# Shaping a minibinder against a bacterial VapC toxin

The starting design is a 93-residue minibinder with three helices and a short strand, set against a bacterial VapC family toxin from a type II toxin-antitoxin system.

Target sequence: MVEFLRDSADTAKALKTIKPENLAISAVTRMELLVGAWNNAEIRKIEKSLDAIQEIAISEDISAKAIDLIRKYAKSHGLKIPDAIIAATAMDQSVELFTYNVRDFKFIKGLNLYSV

Starting binder sequence: MSEEEEFELAREVIEENIEYLKEFRKLRESGSSSSSSSSPRFIFTSPIVRFLIKALELLEKLEEKYGPEIKIKSEEEWREVVKEFFEIMRRNQ

Predicted structure:
């Protein structure tokens, strides 16, 4: 609970500066949300909420970059496939990544992490 | 963290997000026409998006109970709001 509440406070600070129209997600983030849905009512709720958010497809360049990240960091730092795709997306788009789990990403050279 | 410190931090989180959540809902209702012309500046991960979805649910409940301007007048009312915040956020959805 304490960790969740601190993450929420960090999110609140970030949202003062991040306009809704300037945020995006990776296509893999949509997949993660849908996989976690319990039923079709949740799927519809998730899909409706995501309509307002720009989504970046896993392009050929993003796919290649994610493979390079896995080759470099999977054994050394335990980088997982979804995180590699998310990091590759941020790097490909030259934008910052906002995550509660900085430890999962901080070792990636060339990735810009948003910090509050 | 003490229970009182958790209450104060949760209240702050709720108050600071209300205007952002209204802006986000406004974009969702308009069909995102403005987002097609804007370059993104930030990539969000799924836990943050889950927080936003649950926060929008809370916003709807607060508007239903306290009106569209969400006028919360007393500490007792705030304690009810924070209680509902934790109930929504603790769910596995």
């Amino acid at each position: 609970m304490v960790e969740f509440l601190r993450d929420s406070a960090d999110t609140a600070k970030a949202l003062k500066t991040i306009k809704p129209e300037n945020l995006a997600i990776s296509a893999v983030t949509r997949m993660e949300l849908l996989v976690g849905a319990w039923n079709n009512a949740e799927i519809r709720k998730i899909e409706k909420s995501l309509d307002a958010i720009q989504e970046i497809a896993i392009s050929e360049d993003i796919s290649a970059k994610a493979i390079d990240l896995i080759r470099k960091y999977a054994k050394s730092h335990g980088l997982k496939i979804p995180d590699a795709i998310i990091a590759a997306t941020a790097m490909d788009q030259s934008v910052e990544l906002f995550t509660y789990n900085v430890r999962d990403f901080k070792f990636i050279k060339g990735l810009n992490l948003y910090s509050v | 963290m003490s229970e009182e410190e958790e209450f104060e931090l949760a209240r702050e989180v709720i108050e600071e997000n209300i205007e952002y959540l209204k802006e986000f809902r406004k974009l969702r209702e308009s069909g995102s026409s403005s987002s097609s012309s804007s370059s993104p500046r930030f990539i969000f991960t799924s836990p943050i998006v889950r927080f936003l979805i649950k926060a929008l649910e809370l916003l709807e409940k607060l508007e239903e109970k306290y009106g569209p301007e969400i006028k919360i007048k007393s500490e007792e009312e705030w304690r009810e709001v924070v209680k509902e915040f934790f109930e929504i956020m603790r769910r596995n959805q």

The binder's first helix runs along the target from Leu5 to Glu21. Its strand forms backbone hydrogen bonds with target Asn22, Ala24, Glu96 and Phe98. Its second helix meets target Leu33 and Tyr100, and its third lies by the target's N-terminus.

All structures and binding changes here are a computer model's predictions, not laboratory observations. Each variant is compared with the template, the best design up to that point, and every replacement is in the binder.

## 1. Positions 16 and 43

Q: Glu16 forms a salt bridge with target Lys16, and Ile43 sits against target Ala24, Ala90, Val95 and Leu97. What happens with aspartate in place of Glu16 and lysine in place of Ile43?

A: The pair is predicted to weaken binding, and the template stays. The complex cannot be placed reliably, so the new contacts are unknown. Burying lysine's charge among nonpolar side chains is a plausible cause.

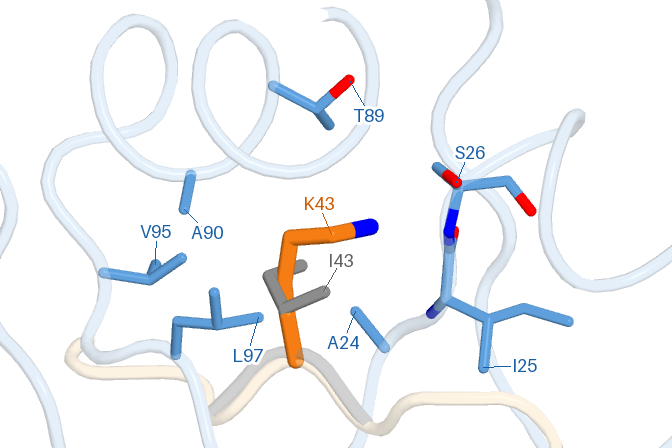
Lysine in place of Ile43 near target Ala24, Ala90, Val95 and Leu97, with the old side chain gray, the new one orange and target residues blue. These views use one predicted model apiece and draw its polar contacts as dashes; the text follows the consensus of the predictions, so the two can differ.

## 2. Positions 23 and 49

Q: Glu23 grazes target Pro20, while Val49 rests on target Leu33. How does a variant fare with lysine in place of Glu23 and serine in place of Val49?

A: It is computed to be unfavorable and is dropped. Lys23 finds no lasting partner, and Ser49 only brushes target Ile25, Thr29 and Leu33. A small polar side chain probably covers this greasy patch poorly.

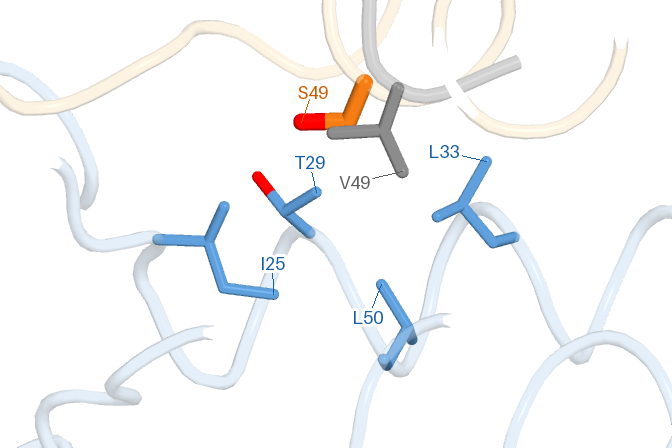
Serine in place of Val49, beside target Ile25, Thr29, Leu33 and Leu50.

## 3. Positions 86 and 91

Q: Phe86 touches target Met1 and Leu5, and Arg91 lies near the like charge of target Lys45. What comes of alanine in place of Phe86 and isoleucine in place of Arg91?

A: These replacements are predicted to weaken binding, so neither is kept. Ala86 reaches only target Phe4, Ile91 has no steady contact, and the binder's first helix loses its salt bridge to target Lys16. Losing the ring may outweigh any relief from charge repulsion.

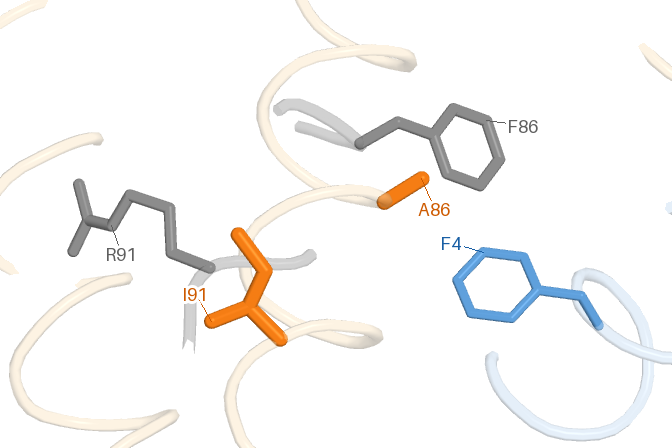
Alanine in place of Phe86 and isoleucine in place of Arg91, with target Phe4 and the old binder overlaid on the new pose.

## 4. Positions 27, 42 and 46

Q: Leu27 touches target Pro20 and Glu21, Phe42 lies against target Ile18, Glu96 and Tyr114, and Ser46 hydrogen-bonds to target Glu32. What follows from phenylalanine in place of Leu27, aspartate in place of Phe42 and tyrosine in place of Ser46?

A: The combination is computed to be unfavorable, leaving the template unchanged. Phe27 keeps the same partners. Asp42 retains its backbone bonds but loses target Tyr114 and brings negative charge near target Glu96, while Tyr46 gives up the hydrogen bond. Either change could account for the result.

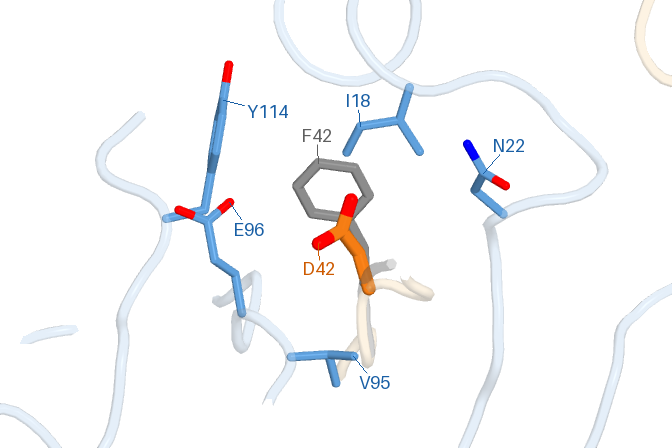
Aspartate in place of Phe42, among target Ile18, Asn22, Glu96 and Tyr114.

## 5. Positions 17 and 20

Q: Asn17 touches target Ala12, and Tyr20 meets target Leu15, Lys19 and Pro20. What is the effect of alanine in place of Asn17 and phenylalanine in place of Tyr20?

A: This variant is predicted to strengthen binding and becomes the template. Ala17 grazes target Leu15, Phe20 keeps the tyrosine's partners, and binder Val13 now reaches target Ala12. Shedding polar groups may make this largely nonpolar surface easier to bury.

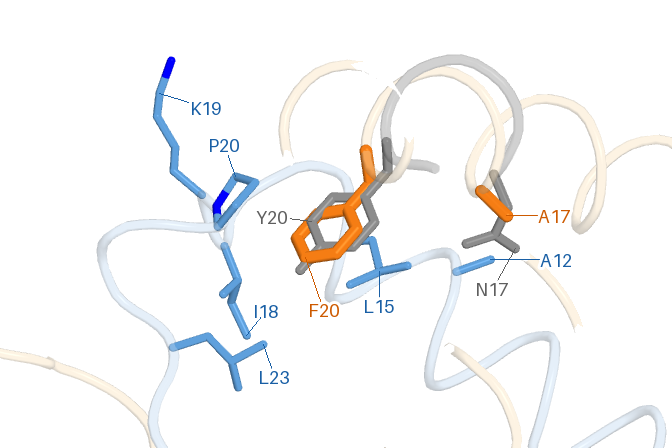
Phenylalanine in place of Tyr20 and alanine in place of Asn17, near target Ala12, Leu15, Lys19 and Pro20.

## 6. Positions 48, 53 and 86

Q: Ile48 contacts target Phe98, Thr99 and Tyr100, Ile53 touches target Ser49, and Phe86 covers target Met1, Phe4 and Leu5. What about tryptophan in place of Ile48, phenylalanine in place of Ile53 and glutamate in place of Phe86?

A: Together they are predicted to weaken binding and are set aside. Trp48 adds target Thr11, Ala14 and Leu15 but loses Thr99, and Phe53 adds target Ile46 and Leu50. Glu86 loses its hold. Uncovering the target's nonpolar N-terminus may be costly, or the larger rings may crowd their sites.

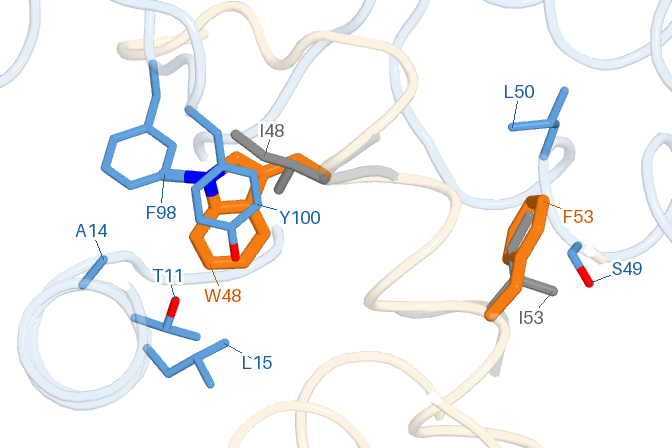
Tryptophan in place of Ile48 and phenylalanine in place of Ile53, with target Thr11, Leu15, Ser49, Leu50, Phe98 and Tyr100.

## 7. Positions 24 and 27

Q: Phe24 lies on target Pro20, Ala52 and Ile53, and Leu27 on target Pro20 and Glu21. What results from tyrosine in place of Phe24 and phenylalanine in place of Leu27?

A: The change is computed to be favorable, and both replacements carry forward. Tyr24 hydrogen-bonds to the backbone of target Ser49 and Ala52, while Phe27 rests on target Glu21. A hydroxyl with backbone partners within reach is a likely contributor, though it is not tested alone.

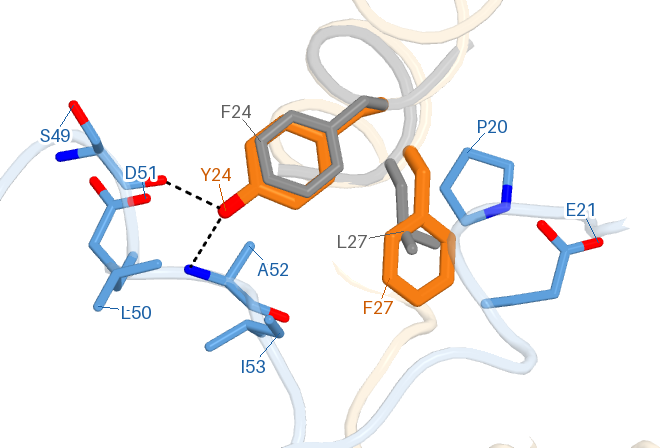
Tyrosine in place of Phe24 and phenylalanine in place of Leu27, by target Pro20, Glu21, Ser49 and Ala52.

## 8. Positions 16, 43 and 44

Q: Glu16 now touches target Ala12 and Lys16, Ile43 fills the pocket around target Ala90 and Leu97, and Phe44 contacts target Leu15, Ile18, Leu23 and Phe98. What happens with aspartate in place of Glu16 and leucine in place of both Ile43 and Phe44?

A: Predicted binding is essentially unchanged, so the template stands. Asp16 forms a salt bridge with target Lys16, Leu43 shifts toward target Ile25 and Ile86, and Leu44 keeps target Leu23 and Phe98. The backbone bonds survive, suggesting that the strand tolerates other nonpolar shapes.

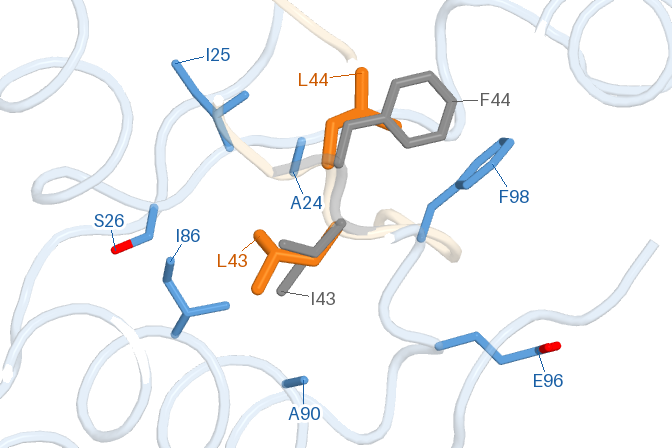
Leucine in place of Ile43 and Phe44, with target Ala24, Ile25, Ile86, Ala90 and Phe98.

## 9. Positions 16, 44 and 90

Q: Glu16 and Phe44 have those same partners, and Arg90 touches target Met1. How does the design respond to aspartate in place of Glu16, isoleucine in place of Phe44 and leucine in place of Arg90?

A: The three are predicted to strengthen binding and enter the template. Asp16 again pairs with target Lys16, Ile44 contacts target Leu23, Ile25 and Phe98, and Leu90 reaches target Met1 and Phe4. Isoleucine's preference for strands and leucine's nonpolar cover could both help.

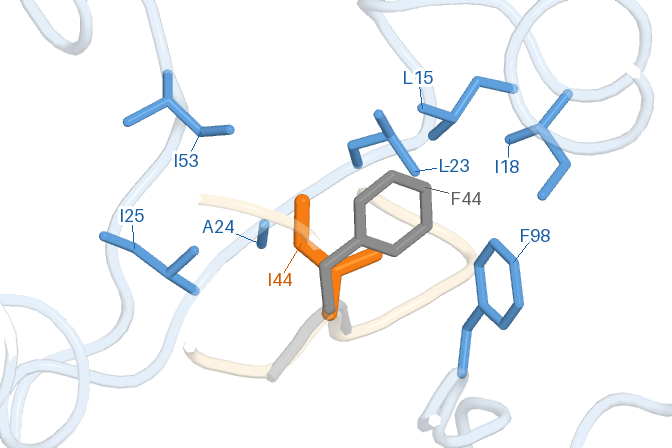
Isoleucine in place of Phe44, among target Leu15, Leu23, Ile25 and Phe98.

## 10. Positions 15, 33 and 86

Q: Glu15 and Ser33 have no steady target partners, while Phe86 covers target Met1, Phe4 and Leu5. What comes of lysine in place of Glu15, alanine in place of Ser33 and tyrosine in place of Phe86?

A: The variant is computed to be about neutral and is not adopted. Lys15 stays free, Ala33 touches target Ala52, and Tyr86 holds target Met1 and Phe4. The retained ring probably does much the same job.

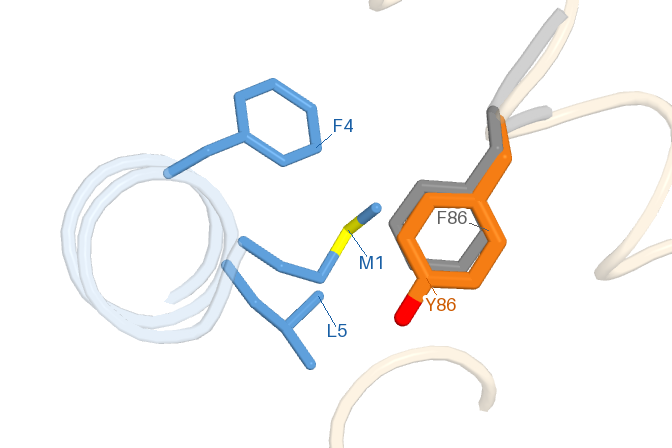
Tyrosine in place of Phe86, beside target Met1, Phe4 and Leu5.

## 11. Positions 41 and 86

Q: Arg41 makes backbone hydrogen bonds with target Asn22 and Glu96, and Phe86 still covers the target's N-terminus. What follows from glutamine in place of Arg41 and glycine in place of Phe86?

A: This pairing is predicted to weaken binding and is discarded. Gln41 preserves the arginine's contacts, whereas Gly86 makes no lasting ones. Suspicion falls on glycine, which removes the ring and tends to loosen helices.

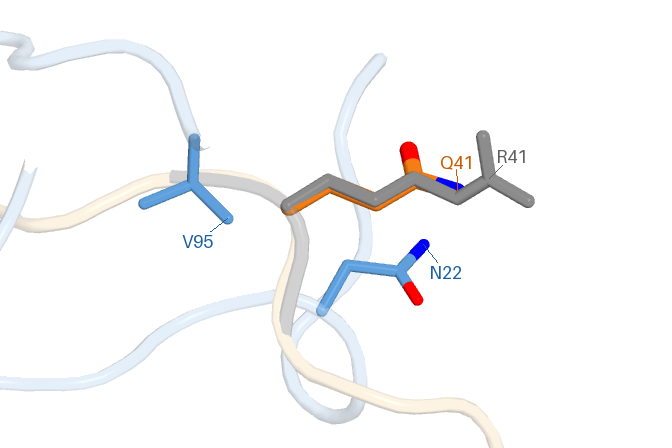
Glutamine in place of Arg41, near target Asn22 and Val95.

## 12. Positions 48 and 85

Q: Ile48 sits against target Thr11, Phe98, Thr99 and Tyr100, and Phe85 against target Phe4 and Leu5. What is the effect of methionine in place of Ile48 and isoleucine in place of Phe85?

A: The variant is computed to be strongly unfavorable, and the template remains. Met48 trades target Thr99 for Leu15, and Ile85 falls out of contact. Methionine's flexibility and the missing ring may both matter.

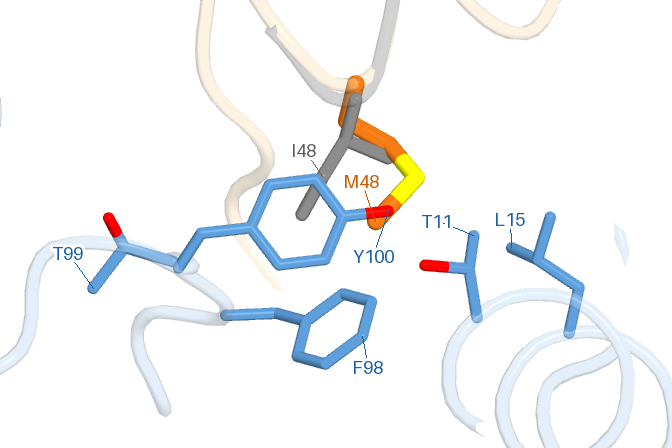
Methionine in place of Ile48, with target Thr11, Leu15, Phe98, Thr99 and Tyr100.

## 13. Positions 19, 47 and 48

Q: Glu19 forms a salt bridge with target Lys16, Pro47 touches target Tyr100, and Ile48 sits as before. What about lysine in place of Glu19 and valine in place of both Pro47 and Ile48?

A: The set is predicted to weaken binding and goes no further. Lys19 loses the bridge, Val47 keeps target Tyr100, and Val48 no longer reaches target Thr11 or Thr99. Charge reversal and a less well filled pocket are plausible reasons.

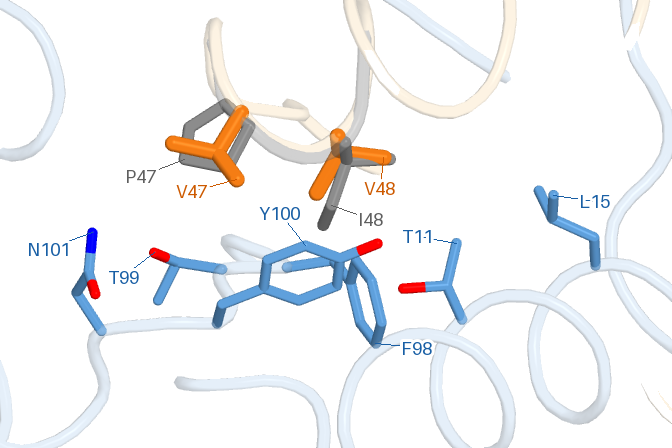
Valine in place of Ile48 and Pro47, near target Thr11, Phe98, Thr99 and Tyr100.

## 14. Positions 12, 28 and 43

Q: Glu12 has no steady partner, Arg28 bonds to target Asp51 and the backbone of target Lys48, and Ile43 occupies its nonpolar pocket. What results from histidine in place of Glu12, valine in place of Arg28 and arginine in place of Ile43?

A: These are predicted to weaken binding sharply, and none is retained. His12 remains free, and Val28 touches only target Ala52. Arg43 hydrogen-bonds to target Ser26 but leaves target Ile56, Thr89, Ala90 and Val95. A lost salt bridge and a charge at a greasy site probably compound each other.

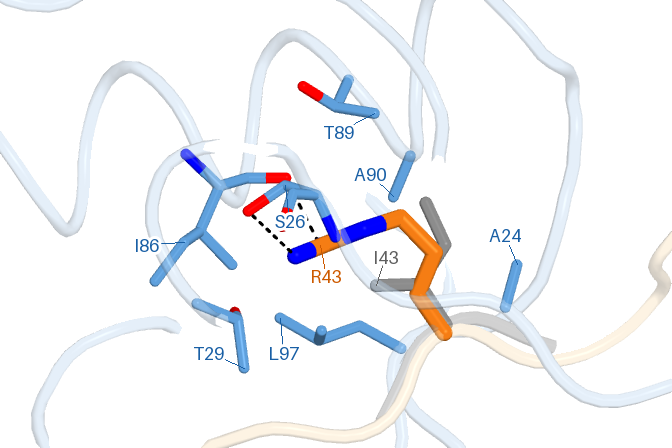
Arginine in place of Ile43, with target Ser26, Ile86, Thr89, Ala90 and Leu97.

## 15. Positions 13, 33 and 40

Q: Val13 touches target Ser8 and Ala9, Ser33 is free, and Pro40 rests on target Ala24 and Gln54. What happens with threonine in place of Val13 and alanine in place of both Ser33 and Pro40?

A: The result is computed to be favorable and becomes the template. Thr13 keeps the same partners, Ala33 has none, and Ala40 only skims the target around Asn22 and Ala24. The contacts do not explain the gain.

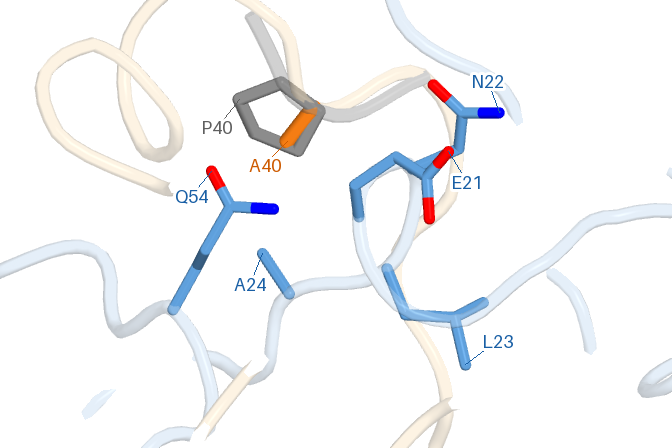
Alanine in place of Pro40, near target Glu21, Asn22, Ala24 and Gln54.

## 16. Positions 35 and 86

Q: Ser35 makes no steady contact, and Phe86 lies on target Met1, Phe4 and Leu5. How does a variant fare with alanine in place of Ser35 and tyrosine in place of Phe86?

A: Predicted binding hardly moves, so the template is kept. Ala35 stays free, and Tyr86 again holds target Met1 and Phe4, suggesting that either ring serves here.

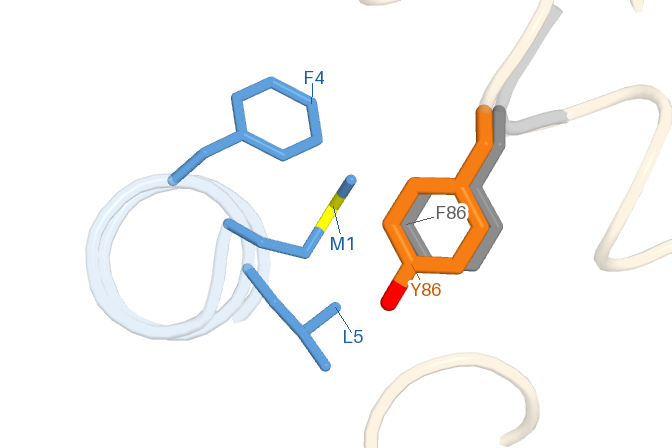
Tyrosine in place of Phe86, with target Met1, Phe4 and Leu5.

## What the target wants

The best design is variant 15, which also carries the replacements from variants 5, 7 and 9. It is predicted to bind far more strongly than the start, with a confidently modelled interface.

Final binder sequence: MSEEEEFELARETIEDAIEFLKEYRKFRESGSASSSSSSARFIITSPIVRFLIKALELLEKLEEKYGPEIKIKSEEEWREVVKEFFEIMLRNQ

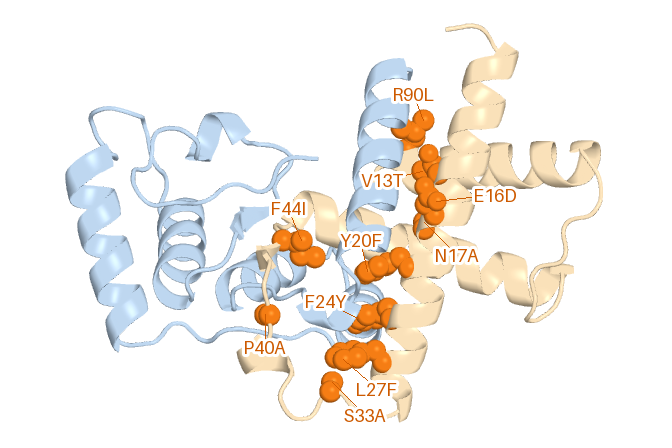
The final complex, with the target pale blue, the binder pale orange and side chains that differ from the start as orange spheres.

Because replacements come in groups, preferences at single positions are inferences. The predictions favor a binder strand that pairs with the target's backbone and presents nonpolar side chains: phenylalanine at 42, isoleucine or leucine at 43, and isoleucine at 44. In the binder's second helix, they favor keeping Ser46 bonded to target Glu32, Ile48 against target Phe98 and Tyr100, and Val49 on target Leu33.

Along the binder's first helix, they favor Ala17 with Phe20 by target Leu15, and Tyr24 with Phe27, the hydroxyl reaching the target's backbone. Acidic residues at binder positions 16 and 19 complement target Lys16, and binder Arg28 complements target Asp51. The target's N-terminus suits an aromatic ring at binder position 86, with Leu90 nearby.

The predictions argue against charge at binder positions 42 and 43, serine at 49, loss of the rings at 85 and 86, and breaking the salt bridges made by positions 19 and 28.